Nanobody substitutions against an LpdD-like chaperone-like domain-containing protein

The target is an LpdD-like chaperone-like domain-containing protein from Campylobacterota, with this sequence: MILISYGDNRCTVYLTYSYIGQDLLVIITGGDKHIGGISLTDTNGILSIKKEGHKEDIISKMVSPLIYEKTKKDTLVVCGIHLDNITKDEIDTIMENVKVCVNKFLKAIDE

The starting nanobody, numbered sequentially along its chain, is: QVQLQESGGGLVQAGGSLRLSCAASGNTFSKNHYGWYRQAPGKEREFVAAINTVGWAVYADSVKGRFTISRDNAKNTVYLQMNSLKPEDTAVYYCASLGRRYWGQGTQVTVSS

The two are predicted to dock like this:
Amino acid sequence: MILISYGDNRCTVYLTYSYIGQDLLVIITGGDKHIGGISLTDTNGILSIKKEGHKEDIISKMVSPLIYEKTKKDTLVVCGIHLDNITKDEIDTIMENVKVCVNKFLKAIDE
Amino acid sequence: QVQLQESGGGLVQAGGSLRLSCAASGNTFSKNHYGWYRQAPGKEREFVAAINTVGWAVYADSVKGRFTISRDNAKNTVYLQMNSLKPEDTAVYYCASLGRRYWGQGTQVTVSS
Repeated sequence: MILISYGDNRCTVYLTYSYIGQDLLVIITGGDKHIGGISLTDTNGILSIKKEGHKEDIISKMVSPLIYEKTKKDTLVVCGIHLDNITKDEIDTIMENVKVCVNKFLKAIDE
Repeated sequence: QVQLQESGGGLVQAGGSLRLSCAASGNTFSKNHYGWYRQAPGKEREFVAAINTVGWAVYADSVKGRFTISRDNAKNTVYLQMNSLKPEDTAVYYCASLGRRYWGQGTQVTVSS
């Protein structure tokens, strides 16, 4: 399993991926890792499950369809990033770090 | 239940700009992801750009740096700003919800040399 990471301190984001046959499984974590959101994208659309609460992890919903469109592969994203007393600046940093990890991932599978 | 209507296409000289609009019906616009696709005569429909609910965007390599997708949740509208247009950009442009479940009727963009 290949591990991609980006960021510093508690804002570090980790991305791992594997293939399920031809389909993609992408796992994005940070901080206190858990399952916060799940999104499957295929030709029928996007199916998502999320936990209720403030600052629900919406990252799987943001990422899954974008990977699907770039790769044309059915894509399941699992995301769990939690930081106690997270600040606005930290939220912005984590979102950028996720973007960097996803871009690195897309480059890595393009070969 | 989502209806999409594209507008803003037309004839433009190479190097020029156009802005496409995609009006979406329904009260869930802010919760949906959208994309732009295009199809030139004799070619398969291809991905152009997509935008998620928080404005994060991805682009096809062929348009990166020239096209910008954006959204205005107050107007239930998705935009595609097309700059530095090339004849190769000539196509019918479609707006779609992500997953390609709902499509607009398309708007023609023709770039003359």

All structures and binding outcomes here are computed predictions, and none is a measurement.

The first step is W56Y, in CDR2, and the modelled interaction gets weaker. Tyrosine keeps an aromatic ring but offers less surface than tryptophan. Neither version docks with any confidence, so no contact can explain the difference. The starting design remains the incumbent.

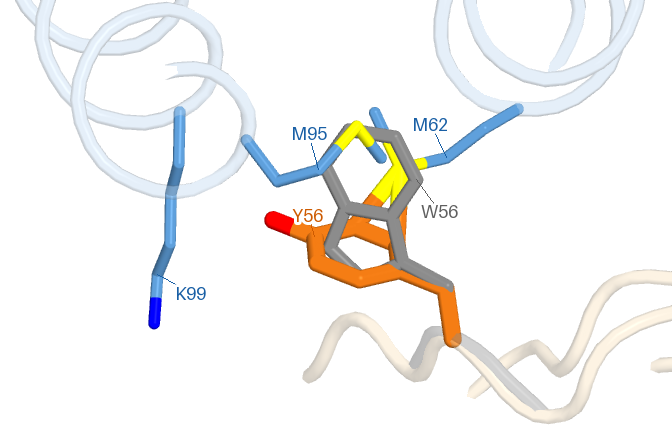
W56Y near target Met62, Met95 and Lys99, with the old binder laid onto the new pose, the old side chain gray, the new one orange and target residues blue. The close-ups each come from a single predicted structure, whose polar contacts are dashed; only those that persist from model to model count as bonds in the text.

Next comes V54Y, also in CDR2, which strengthens the modelled interaction. With valine there was no dependable pose, whereas Tyr54 lies against the target's helical residues Met62 and Met95. Flexible methionine side chains mold well around aromatic rings, and the longer tyrosine probably reaches a surface that valine cannot. This design becomes the incumbent.

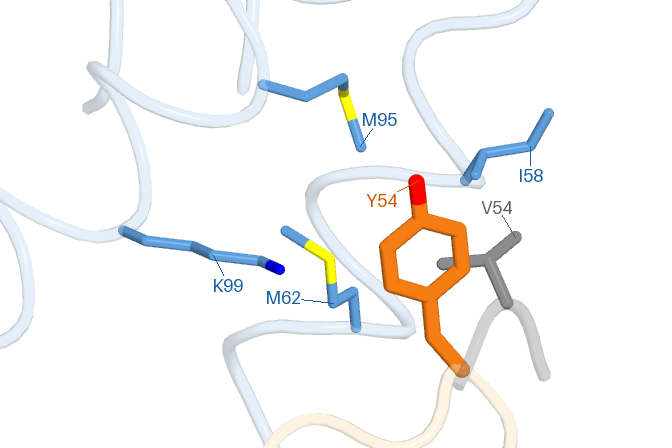
V54Y with target Ile58, Met62, Met95 and Lys99.

With W56T+R101L, the modelled interaction is far weaker and the pose becomes uncertain. In the incumbent, Trp56 covers target Met62, Val63, Leu66, Lys99 and Val102, while Arg101 of CDR3 only grazes the target's loop at Thr43 and Asn44. Threonine is too small to cover that largely hydrophobic patch, which makes it the likelier culprit, although the substitutions are not separated. Neither is kept.

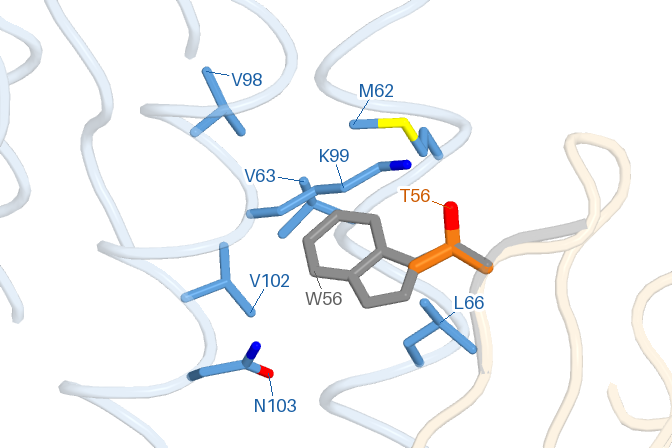
W56T, laid onto the earlier design's pose, with target Met62, Val63, Leu66, Val98, Lys99, Val102 and Asn103.

Y54E+R100Q weakens the modelled interaction, again leaving no reliable pose. Glutamate puts a charge where the binder's ring met the target's methionines. In CDR3, Arg100 had rested on and hydrogen-bonded to target Tyr68 and formed a salt bridge with Glu69, which neutral glutamine cannot make. Either loss could be responsible, and the incumbent stands.

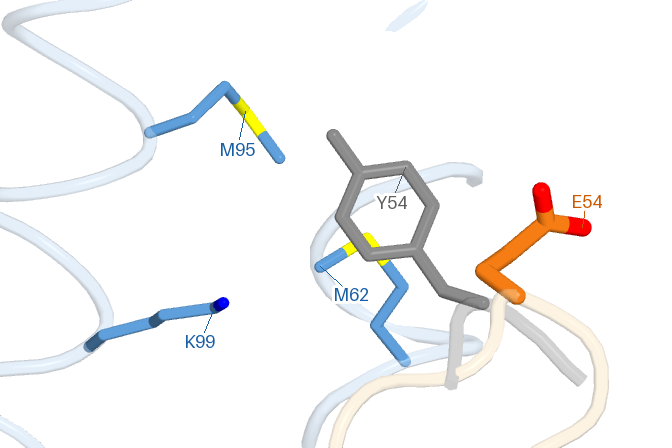
Y54E with target Met62, Met95 and Lys99.

G99A, in CDR3, gives a stronger modelled interaction. Gly99 only brushed the target around Asp42, Thr43, Gly45, Tyr68 and Glu69, but Ala99 makes a main-chain hydrogen bond to the backbone of target Ile46, a strand residue. Alanine is less flexible than glycine and may hold the loop in a shape suited to that bond. The binder's Trp56 also trades target Val102 for Met95, and its Val58 leaves target Lys70. G99A is carried forward.

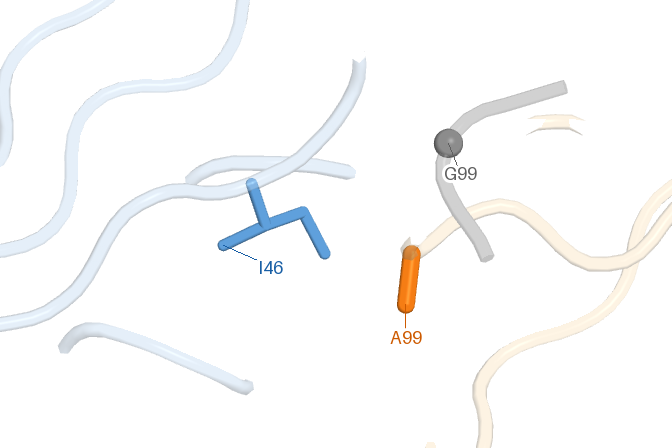
G99A beside target Ile46, with the old binder laid onto the new pose.

After V58I, in CDR2, the modelled interaction is much weaker. The binder's Val58 sat against target Leu66, and with isoleucine no trustworthy pose is found. A single added methylene may crowd a snug fit against the helix, though without a pose that is conjecture. Valine stays.

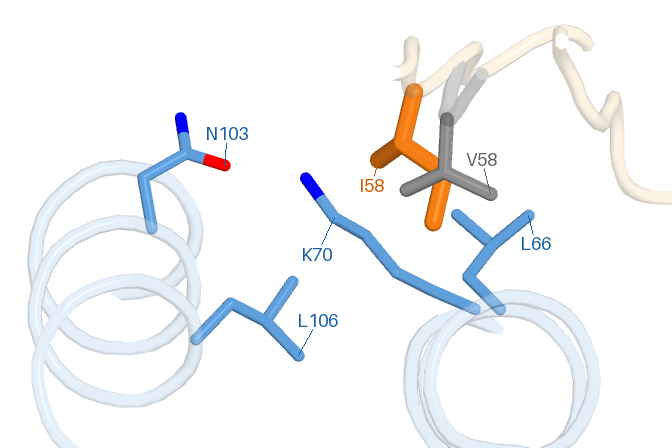
V58I with target Leu66, Lys70, Asn103 and Leu106.

The following step, A50V+V58I, leaves the modelled interaction weaker than the incumbent's. In CDR2, Val50 adds target Leu66 to the Glu69 contact that alanine made, and Ile58 reaches past Leu66 to Lys70 and Leu106. The pose shifts, bringing the binder's His33 onto Glu69 with a hydrogen bond and its Phe47 onto Lys70. Meanwhile His33 loses its bond to the backbone of target Lys61, the binder's Asn52 stops packing against Met62, and its Tyr54 leaves Met95. A50V seems to soften the cost of V58I, but the new contacts apparently do not repay the old, and the pair is dropped.

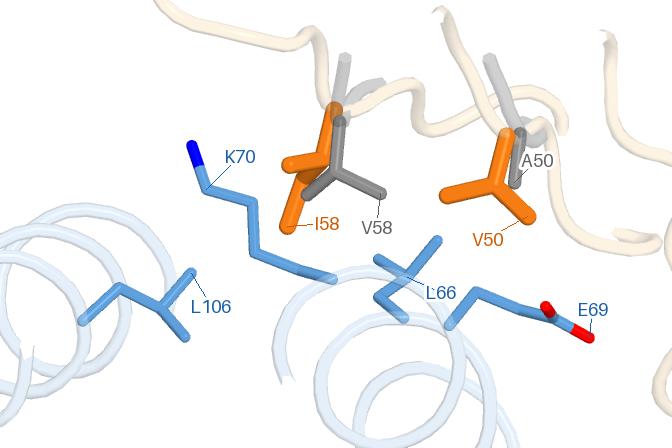
A50V+V58I with target Leu66, Glu69, Lys70 and Leu106.

N52V+V58I makes the modelled interaction far weaker. Val52, in CDR2, still touches target Met62 and Leu66 but cannot reproduce asparagine's hydrogen bond to the Met62 backbone. Ile58 adds target Lys70 and the binder's Trp56 regains Val102, while its His33 comes off Ile46 and Pro65 and its Ala50 off Glu69. Since V58I is very costly alone, the share due to N52V is unclear. The incumbent is unchanged.

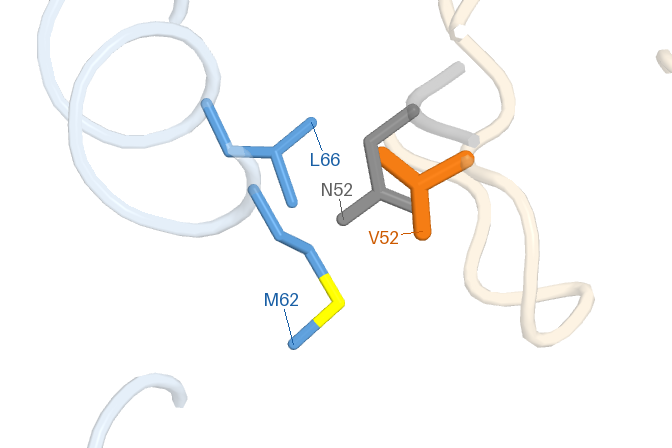
N52V with target Met62 and Leu66.

With T53S+L98N, the modelled interaction becomes much stronger. CDR2 position 53 only skims target Met62, whether as threonine or serine. In CDR3, Leu98 had pressed a nonpolar side chain against the charged target Glu69, whereas Asn98 lies on target Ile46 and hydrogen-bonds to its backbone. An amide is a natural partner for exposed strand backbone, so L98N plausibly matters more, though it is not tested alone.

The binder's Ala99 now nestles against target Gly45 and Ile46, its Val58 recovers Lys70, and its Asp61 moves away from the like-charged target Asp110. The binder gives up the bond from His33 to the target's Lys61 backbone and the contact of Ala50 with Glu69. Both substitutions enter the incumbent.

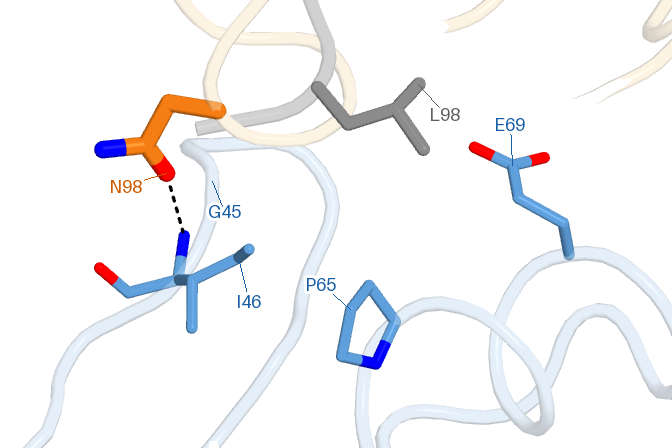
L98N with target Gly45, Ile46, Pro65 and Glu69.

N98D yields a weaker modelled interaction. Aspartate has nearly the shape of asparagine but lacks its hydrogen-donating amide, and it loses the bond to target Ile46, making only glancing contact there and at Gly45. The binder's Arg101 picks up a bond to the Ile46 backbone and its Trp56 gains Val63, evidently without compensating. Shape alone seems insufficient, and Asn98 is retained.

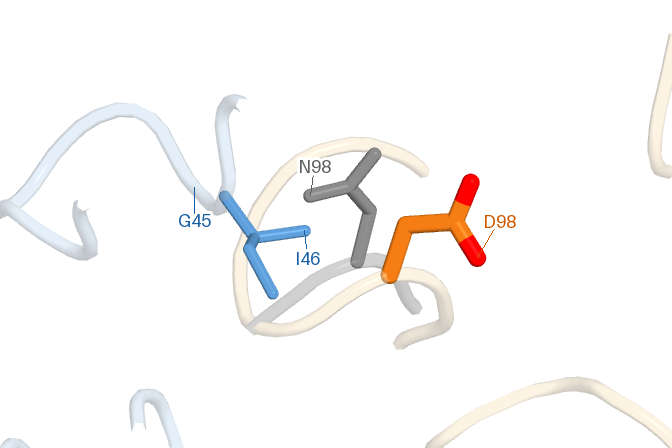
N98D with target Gly45 and Ile46.

The modelled interaction also weakens with N98G. Glycine bonds to the backbone of target Ile46 through its own main chain, but asparagine's packing is gone, and the binder's His33 loses Ile46 as well. This suggests that the side chain supplies a fit that a backbone bond cannot replace. The incumbent stays.

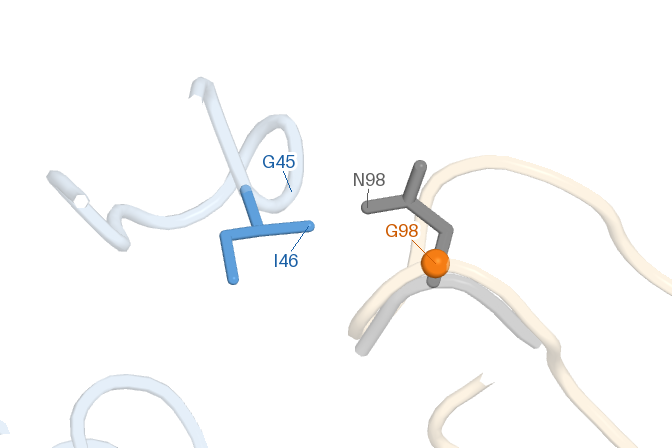
N98G with target Gly45 and Ile46.

N98K weakens the modelled interaction sharply. Lysine can donate hydrogen bonds, but it is probably too long to take asparagine's place on target Ile46, and it hardly meets the loop at Thr43 and Gly45. The binder's neighboring Ala99 slips off Ile46, and its Trp56 loses Met95, so the disturbance reaches CDR2. The substitution is discarded.

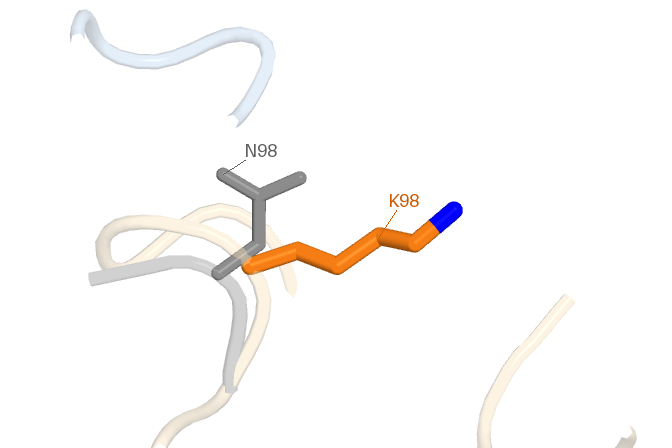
N98K, with the old binder laid onto the new pose and no target residue near enough to draw.

Back in CDR2, N52D produces a far weaker modelled interaction. Asp52 still lies against target Met62 but no longer bonds to its backbone. In a helix the available partner is usually a carbonyl oxygen, to which a carboxylate cannot donate, and the charge may be unwelcome beside nonpolar side chains. The binder's His33, Tyr54 and Val58 also lose target Ile46, Met62 and Lys70, respectively. Asn52 remains.

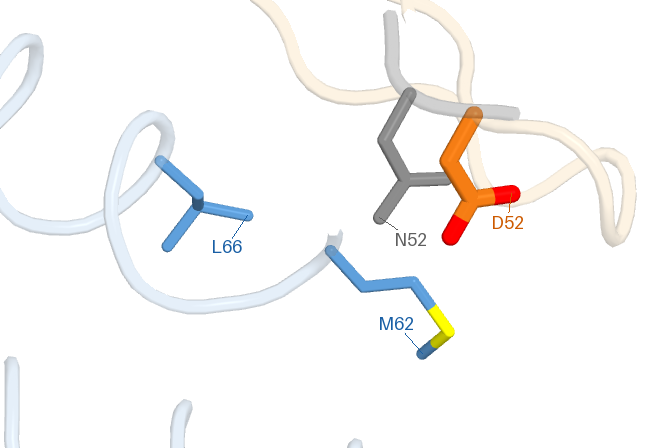
N52D with target Met62 and Leu66.

For N52W, the modelled interaction is again much weaker. Tryptophan preserves a hydrogen bond to the target's Met62 backbone and spreads onto Pro65 and Leu66, while the binder's Arg101 gains a bond to the Ile46 backbone. However, the binder's Tyr54 loses Met62, and its Trp56 exchanges target Met95 and Val98 for Val102. The bulky ring appears to displace its aromatic neighbors, so this position probably needs compactness as well as a donor. The incumbent holds.

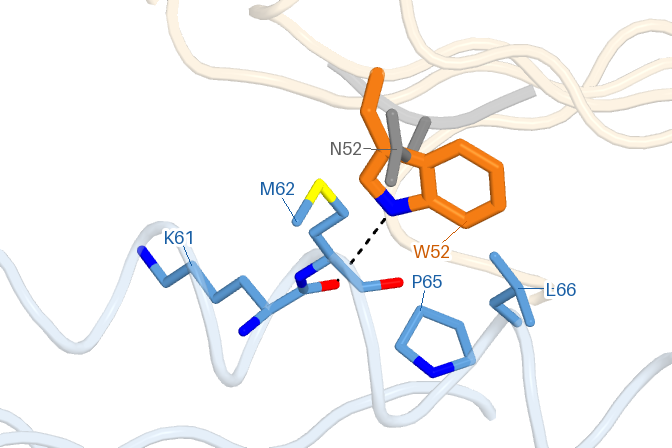
N52W with target Lys61, Met62, Pro65 and Leu66.

W56H+A99L brings a large drop in the modelled interaction, with no credible pose. The binder's Trp56 had spanned target Met62, Leu66, Met95, Val98 and Lys99, a patch that the smaller, more polar histidine would cover poorly. The binder's Ala99 had sat close to target Gly45 and Ile46, where leucine may not fit. The effects cannot be told apart, and neither substitution is adopted.

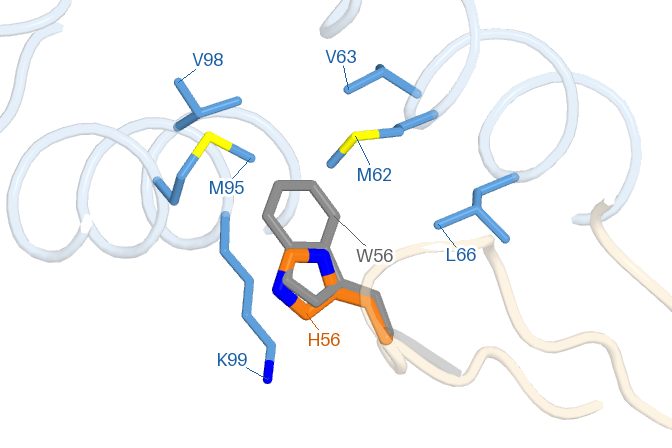
W56H, laid onto the earlier design's pose, with target Met62, Val63, Leu66, Met95, Val98 and Lys99.

N98Y leaves the modelled interaction far weaker. Tyr98 makes a main-chain bond to target Ile46, but its side chain lies against Glu69 and hydrogen-bonds there. Packing on Ile46 is lost at this position and at the binder's His33 and Ala99, and its Trp56 leaves Met95. As with lysine, a large side chain seems to unseat CDR3 from the strand, and the substitution is rejected.

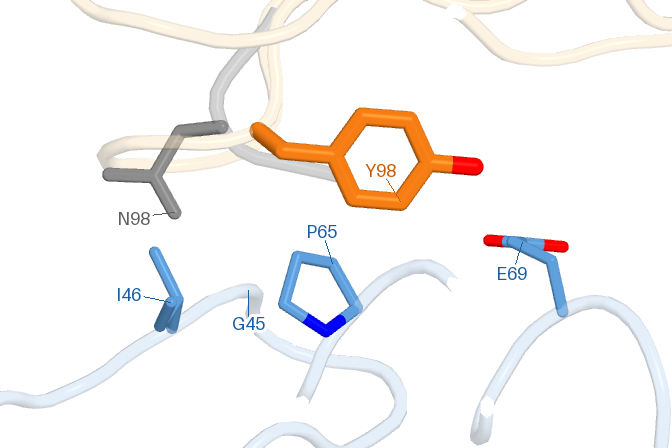
N98Y with target Gly45, Ile46, Pro65 and Glu69.

The best design overall is the one reached with T53S+L98N, which also carries V54Y and G99A. It has a confidently predicted interface and a far stronger modelled interaction than the start. Its sequence is: QVQLQESGGGLVQAGGSLRLSCAASGNTFSKNHYGWYRQAPGKEREFVAAINSYGWAVYADSVKGRFTISRDNAKNTVYLQMNSLKPEDTAVYYCASNARRYWGQGTQVTVSS

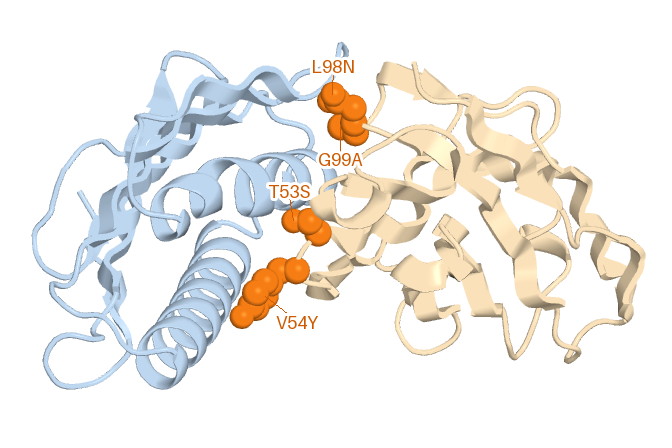
The whole final complex, with the target pale blue, the binder pale orange and the side chains that differ from the start as orange spheres.

Against this target, the predictions favor large aromatic side chains on the hydrophobic helical surface, with the binder's Tyr54 on Met62 and Met95 and its Trp56 across Met62, Leu66, Met95, Val98 and Lys99. Beside them, they favor a compact, neutral hydrogen-bond donor at binder position 52, where asparagine meets the Met62 backbone, and valine at 58 against Leu66 and Lys70. At the target's Gly45 and Ile46, the preference is for asparagine at binder position 98 and alanine at 99, with His33 of CDR1 resting on Ile46 and Pro65.

The target's charged residues find complementary partners in the model. Glu69 forms a salt bridge with the binder's Arg100, which also lies on Tyr68, and meets the framework residues Tyr37, through a hydrogen bond, and Phe47. Target Lys70 pairs with the binder's Asp61 and bonds to the backbone of its Tyr59. These positions are not tested individually, so their importance is less certain.

The predictions argue against aspartate or bulky side chains at binder positions 52 and 98, glycine at 98 or 99, and isoleucine at 58. Less firmly, they discourage shrinking Trp56 or putting a charge at 54. Extra contacts at one position are not favored when they pull neighboring residues off the target's methionines or Ile46.